Interviewer: What surface of the target does the binder cover?

Designer: It covers the edge and face of a sheet, with neighbouring helices and loops, on a YbeY/UPF0054 family metalloprotein from Peronosporaceae. The sequence may represent just one domain. All structures here are predicted, and every verdict on binding comes from scoring their interfaces, with nothing measured.

Interviewer: The target sequence is: MVQVSKALAGTRAALSPRALLKLQAQVQAMVRCLNCPGGPWDVGVMLTTDDHVQKLNRKFRKKDKPTDTLSFPFHKVRAPGRFPRVKTKEERYLGDIYISPAYVRRQCEDPELEEVTTLEERLPVLMAHGLCHLMG

The starting binder, a nanobody, is: EVQLVESGGGLVQPGGSLRLSCTTSTSLSSIDIVGWYRQAPGKQRELVASILDDDLTEYADSMKGRFTISRDNARNTVFLEMNNLTTEDTAVYYCNAKLFYEDGTNDRYWGQGTQVTVSS

Structure prediction before any mutation:
């Protein structure tokens, strides 16, 4: 499930409802491609502020700086992409991904980039990267 | 293991208010993130609000600023104040606790939920 912080509303980091629906569909498709055992799995995705990401990064990764994305796996996998069989729907969960769209937008606006990209083009790429981190 | 008990749900008219409570079995200060989620019939469970142990709050945009999360460490309780309720707020409301570990993984625990019904 992709959710958006209220703090992003009305800012340059806001996504349109259409862009959010598209991103949701893209994330769901990516999760299905992981072919996890026992049925459909879910992932928590939160689009939030630089401040929120920085606090998570400081508290849990010991890095006091913002970043584009942070991933927190729910399971310890024995090998990359090999998830355990679980008994309940609640355990069919990859983990949580926190993303700062404001950070990503600044990356997109970096004048040293050869390619012009938009926030809407970059977010699916970052989510794929975040999912790879959840896979081990 | 963390046990979570929700209370305060019930039937309310549109435009009304409710205050939900979530009491934790362990010290609230030892839980990294406590959140309120909700699930309406046939829909995915969605975040409503969350609060970190240093009182940083996060609210889902879809709630339109009508809800307030707060904590009382002395009572091991997290609250959700819900105002100006509509029928679209009808759902089971779940308390959630997240604990993050140094190996980069996390655990999450759920309460059994409390029903909120908004109906005229």
């Amino acid at each position: 499930m992709v959710q958006v912080s209220k703090a992003l509303a009305g800012t340059r980091a806001a996504l349109s409802p259409r862009a959010l629906l598209k991103l949701q569909a893209q994330v769901q498709a990516m999760v299905r491609c992981l072919n996890c055992p026992g049925g459909p799995w879910d992932v928590g995705v939160m689009l939030t502020t630089d401040d929120h990401v920085q606090k998570l990064n400081r508290k849990f990764r010991k890095k006091d700086k913002p970043t584009d994305t942070l991933s927190f796996p729910f399971h310890k996998v024995r090998a990359p992409g090999r998830f355990p069989r679980v008994k309940t729907k609640e355990e069919r969960y990859l983990g949580d991904i926190y993303i700062s769209p404001a950070y990503v937008r600044r990356q997109c606006e970096d004048p040293e980039l050869e390619e012009v990209t938009t926030l809407e083009e970059r977010l699916p790429v970052l989510m794929a990267h975040g999912l790879c981190h959840l896979m081990g | 293991e963390v046990q979570l008990v929700e209370s305060g749900g019930g039937l309310v008219q549109p435009g009304g208010s409710l205050r939900l409570s979530c009491t934790t079995s362990t010290s609230l200060s030892s839980i990294d993130i406590v959140g309120w989620y909700r699930q309406a019939p046939g829909k995915q469970r969605e975040l409503v609000a969350s609060i970190l142990d240093d009182d940083l709050t996060e609210y889902a945009d879809s709630m339109k600023g009508r809800f307030t999360i707060s904590r009382d460490n002395a009572r091991n309780t997290v609250f959700l104040e819900m105002n100006n309720l509509t029928t679209e707020d009808t759902a089971v409301y779940y308390c959630n606790a997240k604990l993050f570990y140094e190996d980069g993984t996390n655990d999450r625990y759920w309460g059994q939920g409390t029903q909120v019904t908004v109906s005229s």

Numbering runs sequentially along each chain, with no antibody scheme. How does the binder fare with D53->G + E58->L + N106->D?

Designer: It scores far below the starting design, our current lead. Originally, D53 in CDR2 forms a salt bridge with target K59, E58 hydrogen-bonds to target S5, T48 and H52, and N106 in CDR3 bonds to the target backbone at F72 and P73. The mutant cannot be placed reliably, and no single mutation can be blamed.

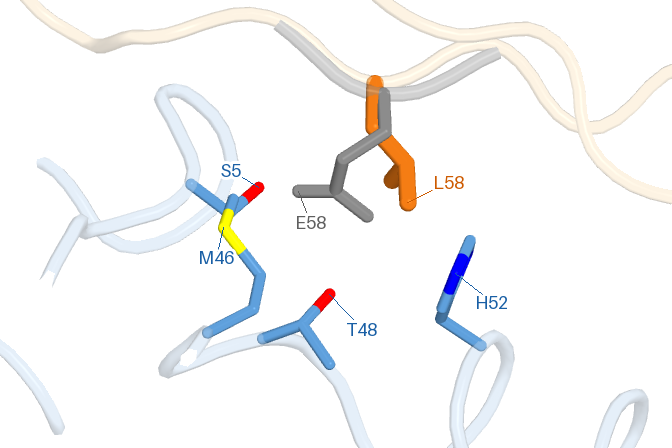
E58->L laid onto the earlier pose near target S5, M46, T48 and H52, with the old side chain gray, the new one orange and target residues blue. The close-ups each come from a single predicted structure, whose polar contacts are dashed; the text goes by what most predictions agree on, which may be fewer bonds.

Interviewer: What about E58->Q alone?

Designer: That is inferior by the score. Glutamine keeps the hydrogen bonds to target S5 and T48, but loses the one to H52 and fits less closely against S5 and M46. Since the side chains are similar in size, this polar patch probably prefers the carboxylate.

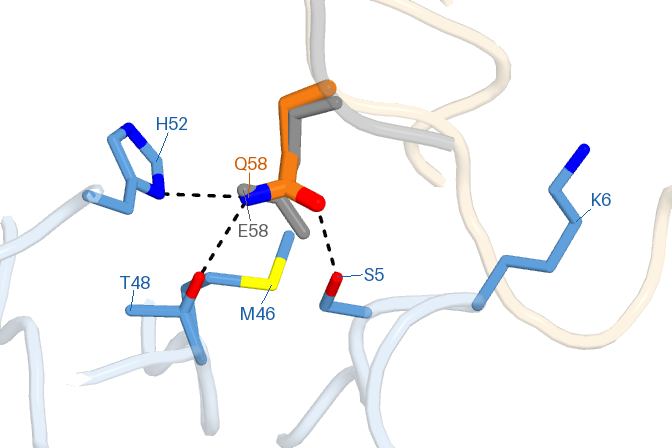
E58->Q with target S5, K6, M46, T48 and H52.

Interviewer: And L56->E, also in CDR2?

Designer: It is predicted to diminish binding greatly. The leucine rests against H52 and K55 on a target helix. Glutamate gains a salt bridge to K55 but leaves H52. An exposed salt bridge may be worth little, and another negative charge may sit badly in an already acidic loop.

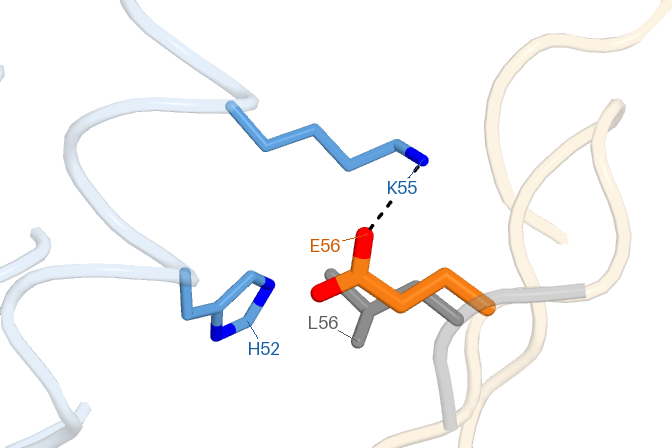
L56->E beside target H52 and K55.

Interviewer: What happens with D53->A + E58->M + F100->L?

Designer: The design falls far below the current lead in score. Alanine gives up the salt bridge to target K59, and methionine touches target S5, M46 and H52 without glutamate's hydrogen bonds. Leucine in CDR3 still reaches target F60 and F72. Binder D61 also loses its backbone bond to target V4. The polar losses are plausible causes, though none is isolated.

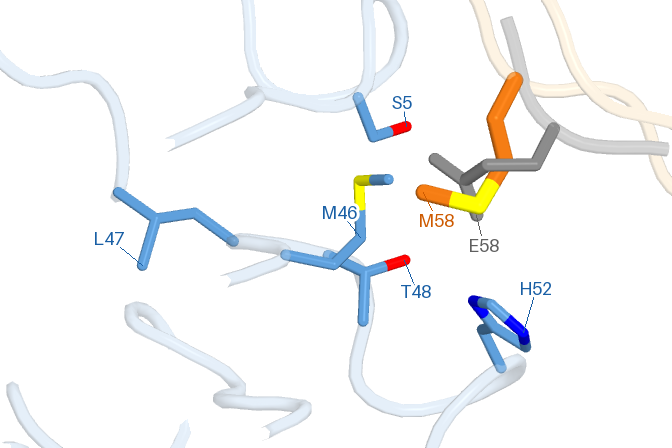
E58->M among target S5, M46, L47, T48 and H52.

Interviewer: How about D32->L + D107->M?

Designer: By the score it is greatly inferior, and no dependable pose emerges. In the current lead, D32 in CDR1 pairs with target K59 and lies against F60, while D107 in CDR3 only grazes target F74. Losing the charge pair may matter, but methionine could also disturb CDR3.

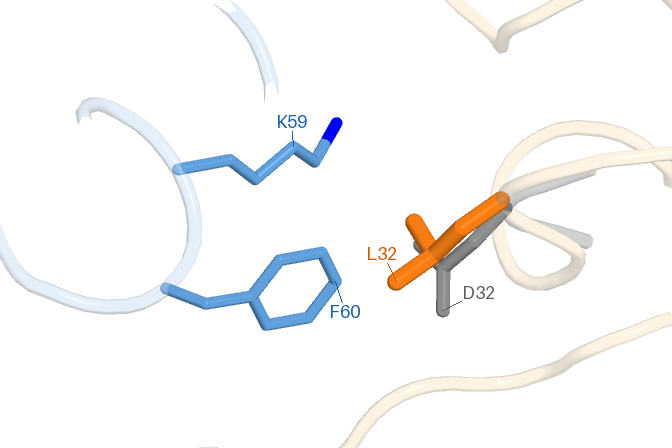
D32->L near target K59 and F60.

Interviewer: Where does F100->Y + R108->T land?

Designer: It scores far below the current lead. Tyrosine keeps phenylalanine's contacts with target F60 and F72. Arginine, however, lies along target F74 and Y93 and bonds to the backbone of E90, whereas the shorter threonine reaches only F74. I suspect that lost reach, although the mutations come together.

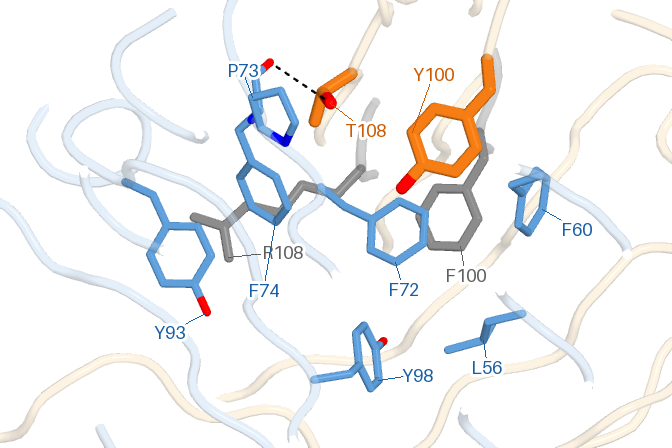
F100->Y and R108->T with target F60, F72, F74 and Y93.

Interviewer: What does L56->S + K98->F do?

Designer: The pair is predicted to diminish binding. Serine hydrogen-bonds to target K55 but leaves H52. In CDR3, phenylalanine meets target F72 at the cost of lysine's salt bridge to target D96. The pose shifts, and binder E58 loses touch with target S5 and M46. That salt bridge may help hold the binder in register.

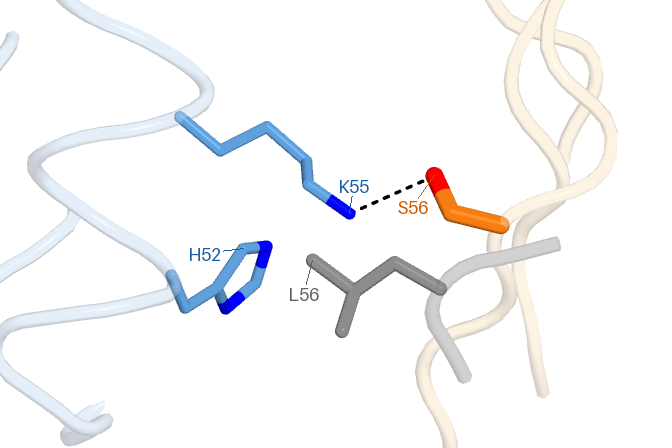
L56->S next to target H52 and K55.

Interviewer: And F100->G + D103->T + G104->L, all in CDR3?

Designer: That design is far inferior by the score, with its placement left uncertain. It removes the ring contacting target F60 and F72 and the salt bridge from D103 to target K76. It also adds bulk where glycine skims target F72 and P73. Any of these could unsettle the loop.

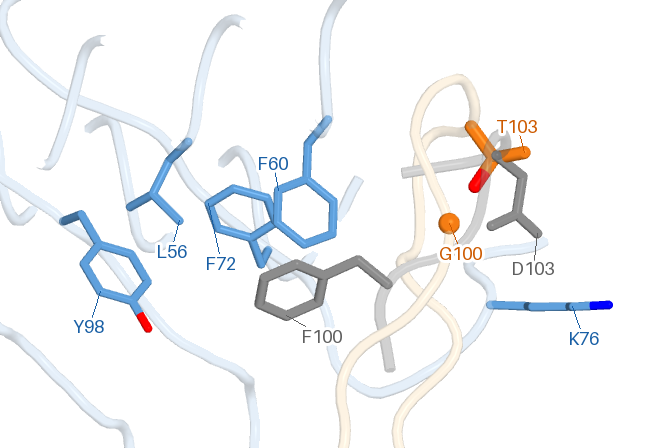
F100->G and D103->T near target F60, F72 and K76.

Interviewer: What about Y59->S in CDR2?

Designer: It scores about level with the current lead, which stays. Both residues touch target K6 and form a backbone-to-backbone hydrogen bond with it. That bond needs no particular side chain, which probably explains the tolerance.

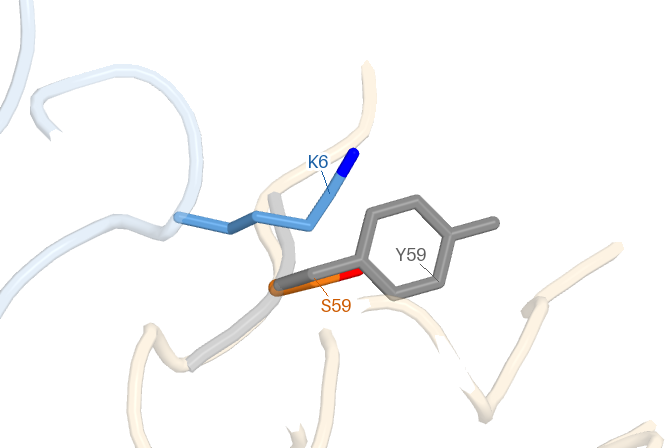
Y59->S beside target K6.

Interviewer: How does T57->P + D107->S do?

Designer: It scores above the current lead and replaces it. Position 57 has no lasting target contact before or after, and 107 still only brushes target F74. Elsewhere, binder L52 meets target L56, and binder N106 settles against target F72 and bonds to D96, while binder E58 loses its bond to target H52. The effect looks indirect, perhaps through loop shape, but the mutated residues' own contacts don't explain it.

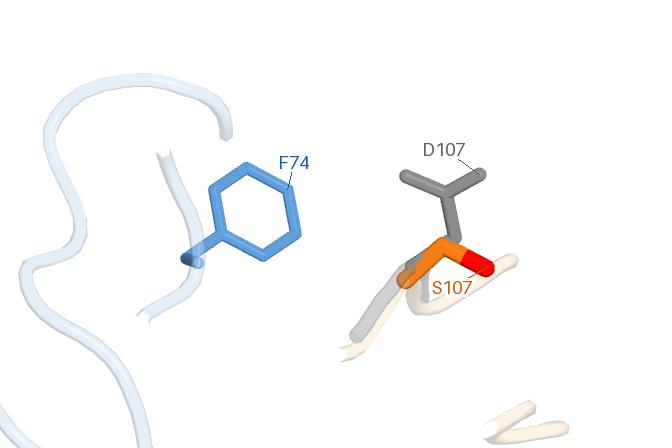
D107->S near target F74.

Interviewer: On that background, what does N106->I do?

Designer: It is predicted to boost binding, and is carried forward. Isoleucine keeps the backbone bond to target P73 and the contact with F72, while replacing the hydrogen bond to D96 with close packing. Binder R108 also gains a salt bridge to target D42 and loses contact with F74. This partly aromatic site seems to favor a hydrophobic side chain.

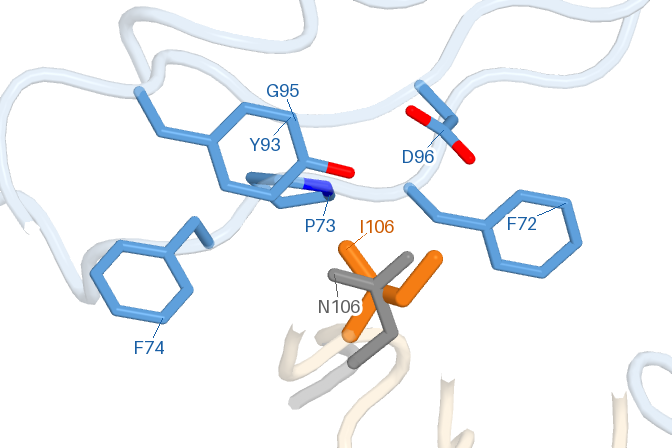
N106->I among target F72, P73, F74, Y93, G95 and D96.

Interviewer: What comes of D32->A + F100->V?

Designer: The result scores below the current lead. Alanine still touches target F60 but cannot form the salt bridge to K59. Valine still contacts target F60 and F72, with less surface to offer than phenylalanine. Either loss could account for the drop.

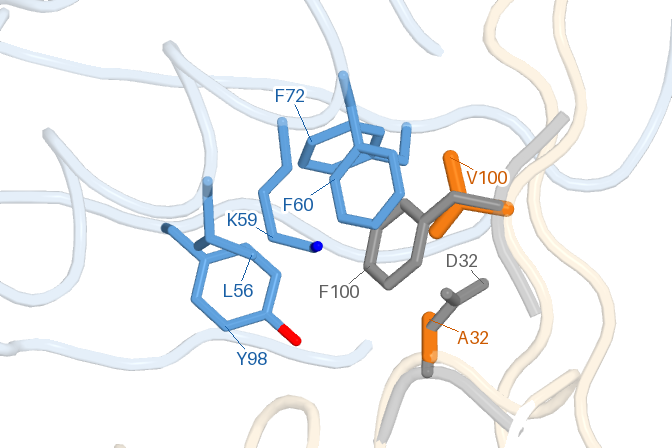
F100->V and D32->A with target K59, F60 and F72.

Interviewer: And L52->I + E58->M + K98->R?

Designer: This one is inferior by the score. Isoleucine in CDR2 adds target H52 to its contacts with K55 and L56, and arginine preserves the salt bridge to target D96. Methionine loses the hydrogen bonds to target S5 and T48. That makes it the likeliest cause, in keeping with the other replacements of binder E58.

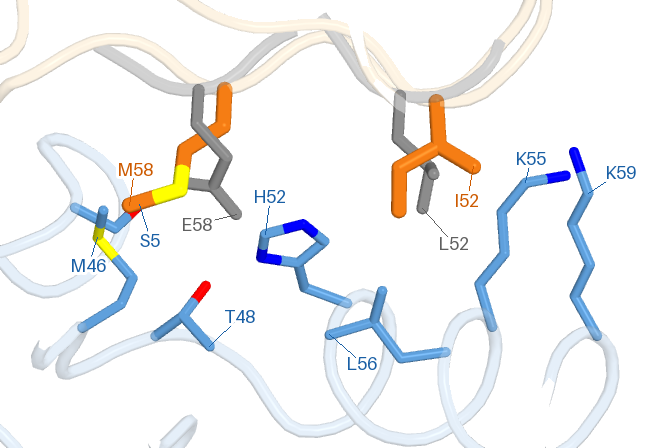
E58->M and L52->I with target S5, T48, H52, K55 and L56.

Interviewer: How does V34->M + L56->W + I106->F compare?

Designer: It is superior by the score and becomes the current lead. Position 34 in CDR1 makes no persistent target contact either way, and tryptophan covers target H52 and K55 as leucine does. Phenylalanine loses the backbone bond to target P73 but spreads across F72, P73, F74, Y93, G95 and D96. Filling that aromatic site is an appealing explanation, though the credit belongs to the set.

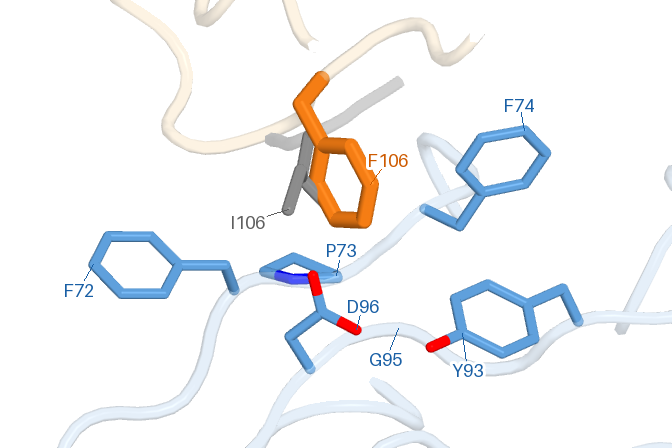
I106->F among target F72, P73, F74, Y93, G95 and D96.

Interviewer: What about D32->I alone?

Designer: The prediction is diminished binding. Isoleucine still lies against target K59 and F60, but the salt bridge to K59 disappears. Binder I33 also loses target F60, and binder D54 loses its pairing with target K55. Aspartate seems to suit this basic helix better than a hydrophobic residue does.

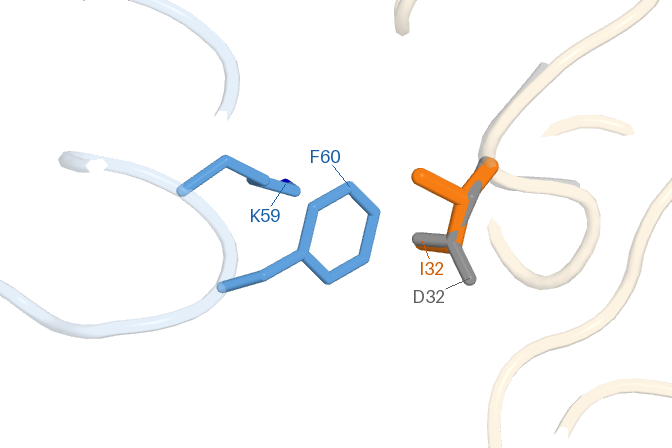
D32->I beside target K59 and F60.

Interviewer: And F100->Y by itself?

Designer: Its score is essentially unchanged, so the current lead stays. The ring contacts target F60 and F72 as before, and the hydroxyl appears to be tolerated. This points to R108->T as the costly part of the earlier pair, although the background has changed since.

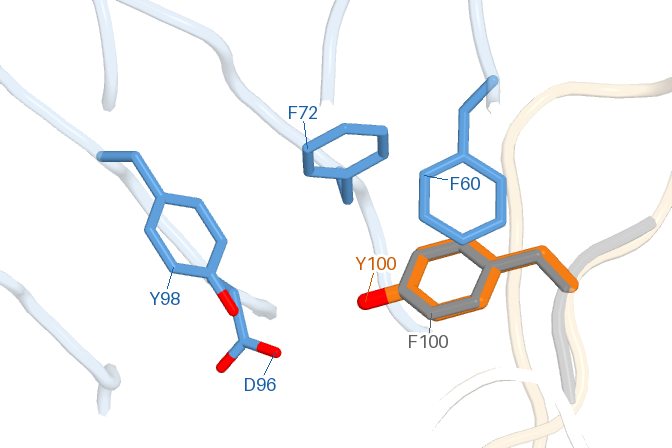
F100->Y with target F60, F72, D96 and Y98.

Interviewer: What does D54->L do in CDR2?

Designer: It is predicted to leave binding about the same, and is not kept. The salt bridge to target K55 goes, and leucine finds no regular partner. Meanwhile binder R45 pairs with target E90, and binder L52 meets target L56 and K59. Either the lost bridge is worth little or these adjustments offset it.

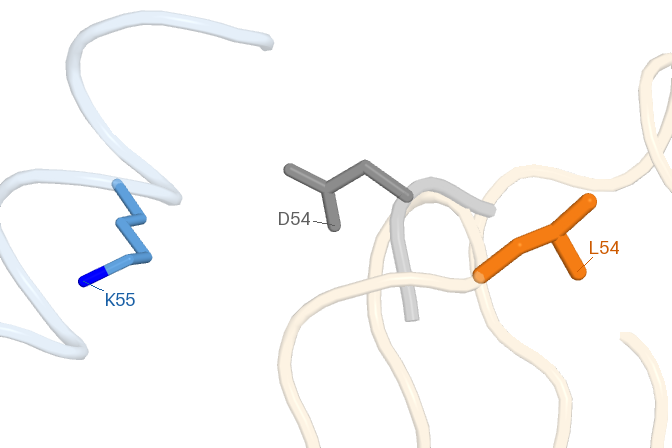
D54->L near target K55.

Interviewer: How about I33->M + W56->S?

Designer: It roughly ties in score, leaving the current lead in place. Methionine in CDR1 gives up target F60 and just grazes target L56 and Y98. Serine leaves target H52 but hydrogen-bonds to K55. Binder D32 loses its bridge to target K59, while binder L52 gains target L56 and F60, perhaps compensating. So neither the tryptophan nor that bridge looks indispensable, and losing H52 cannot by itself explain the large penalty for L56->E.

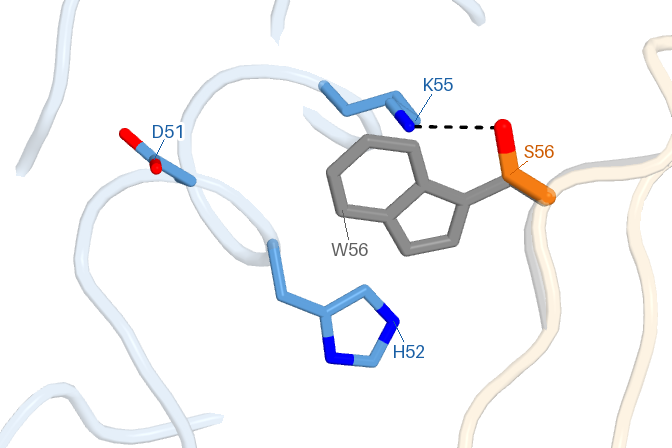
W56->S beside target D51, H52 and K55.

Interviewer: Which design is best overall?

Designer: The one carrying V34->M + L56->W + T57->P + N106->F + D107->S relative to the start. It scores far above the starting design, and its interface is predicted with confidence.

Its sequence is: EVQLVESGGGLVQPGGSLRLSCTTSTSLSSIDIMGWYRQAPGKQRELVASILDDDWPEYADSMKGRFTISRDNARNTVFLEMNNLTTEDTAVYYCNAKLFYEDGTFSRYWGQGTQVTVSS

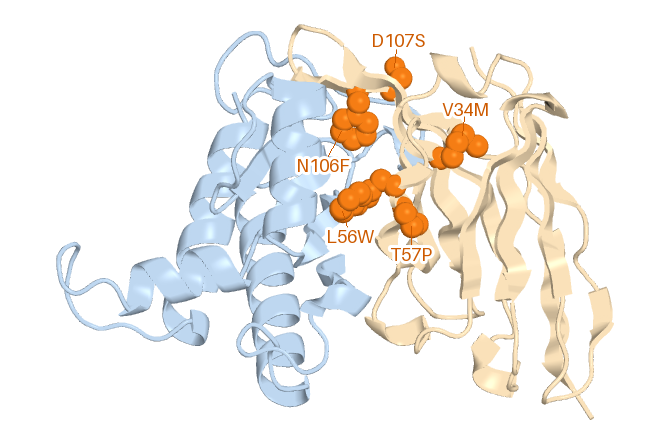
The whole final complex, with the target pale blue, the binder pale orange and side chains that differ from the start as orange spheres.

Interviewer: What does this target want from a binder?

Designer: The predictions favor hydrophobic CDR3 side chains against the target's aromatic residues. Binder position 106 does better with isoleucine than asparagine, and the best design has phenylalanine there, reaching target F72, F74 and Y93. Position 100 takes phenylalanine or tyrosine against target F60 and F72. Nearby, the evidence from combined mutations supports a long arginine at 108 and a positive charge at 98 facing target D96.

On the polar side, the predictions favor glutamate at binder 58 for the patch around target S5, T48 and H52, and aspartate at 32 facing target K59. Binder D53 also pairs with K59, though its contribution is never isolated. Backbone bonds from binder 47, 59 and 61 hold the target's N-terminal stretch, and the side chains at 54 and 59 have some freedom.

The changes to avoid are glutamate at binder 56, where neutral residues are accommodated, and removing the acids at 32 or 58. Shrinking 100 or 108 also looks risky. A new salt bridge alone is no assurance of better predicted binding.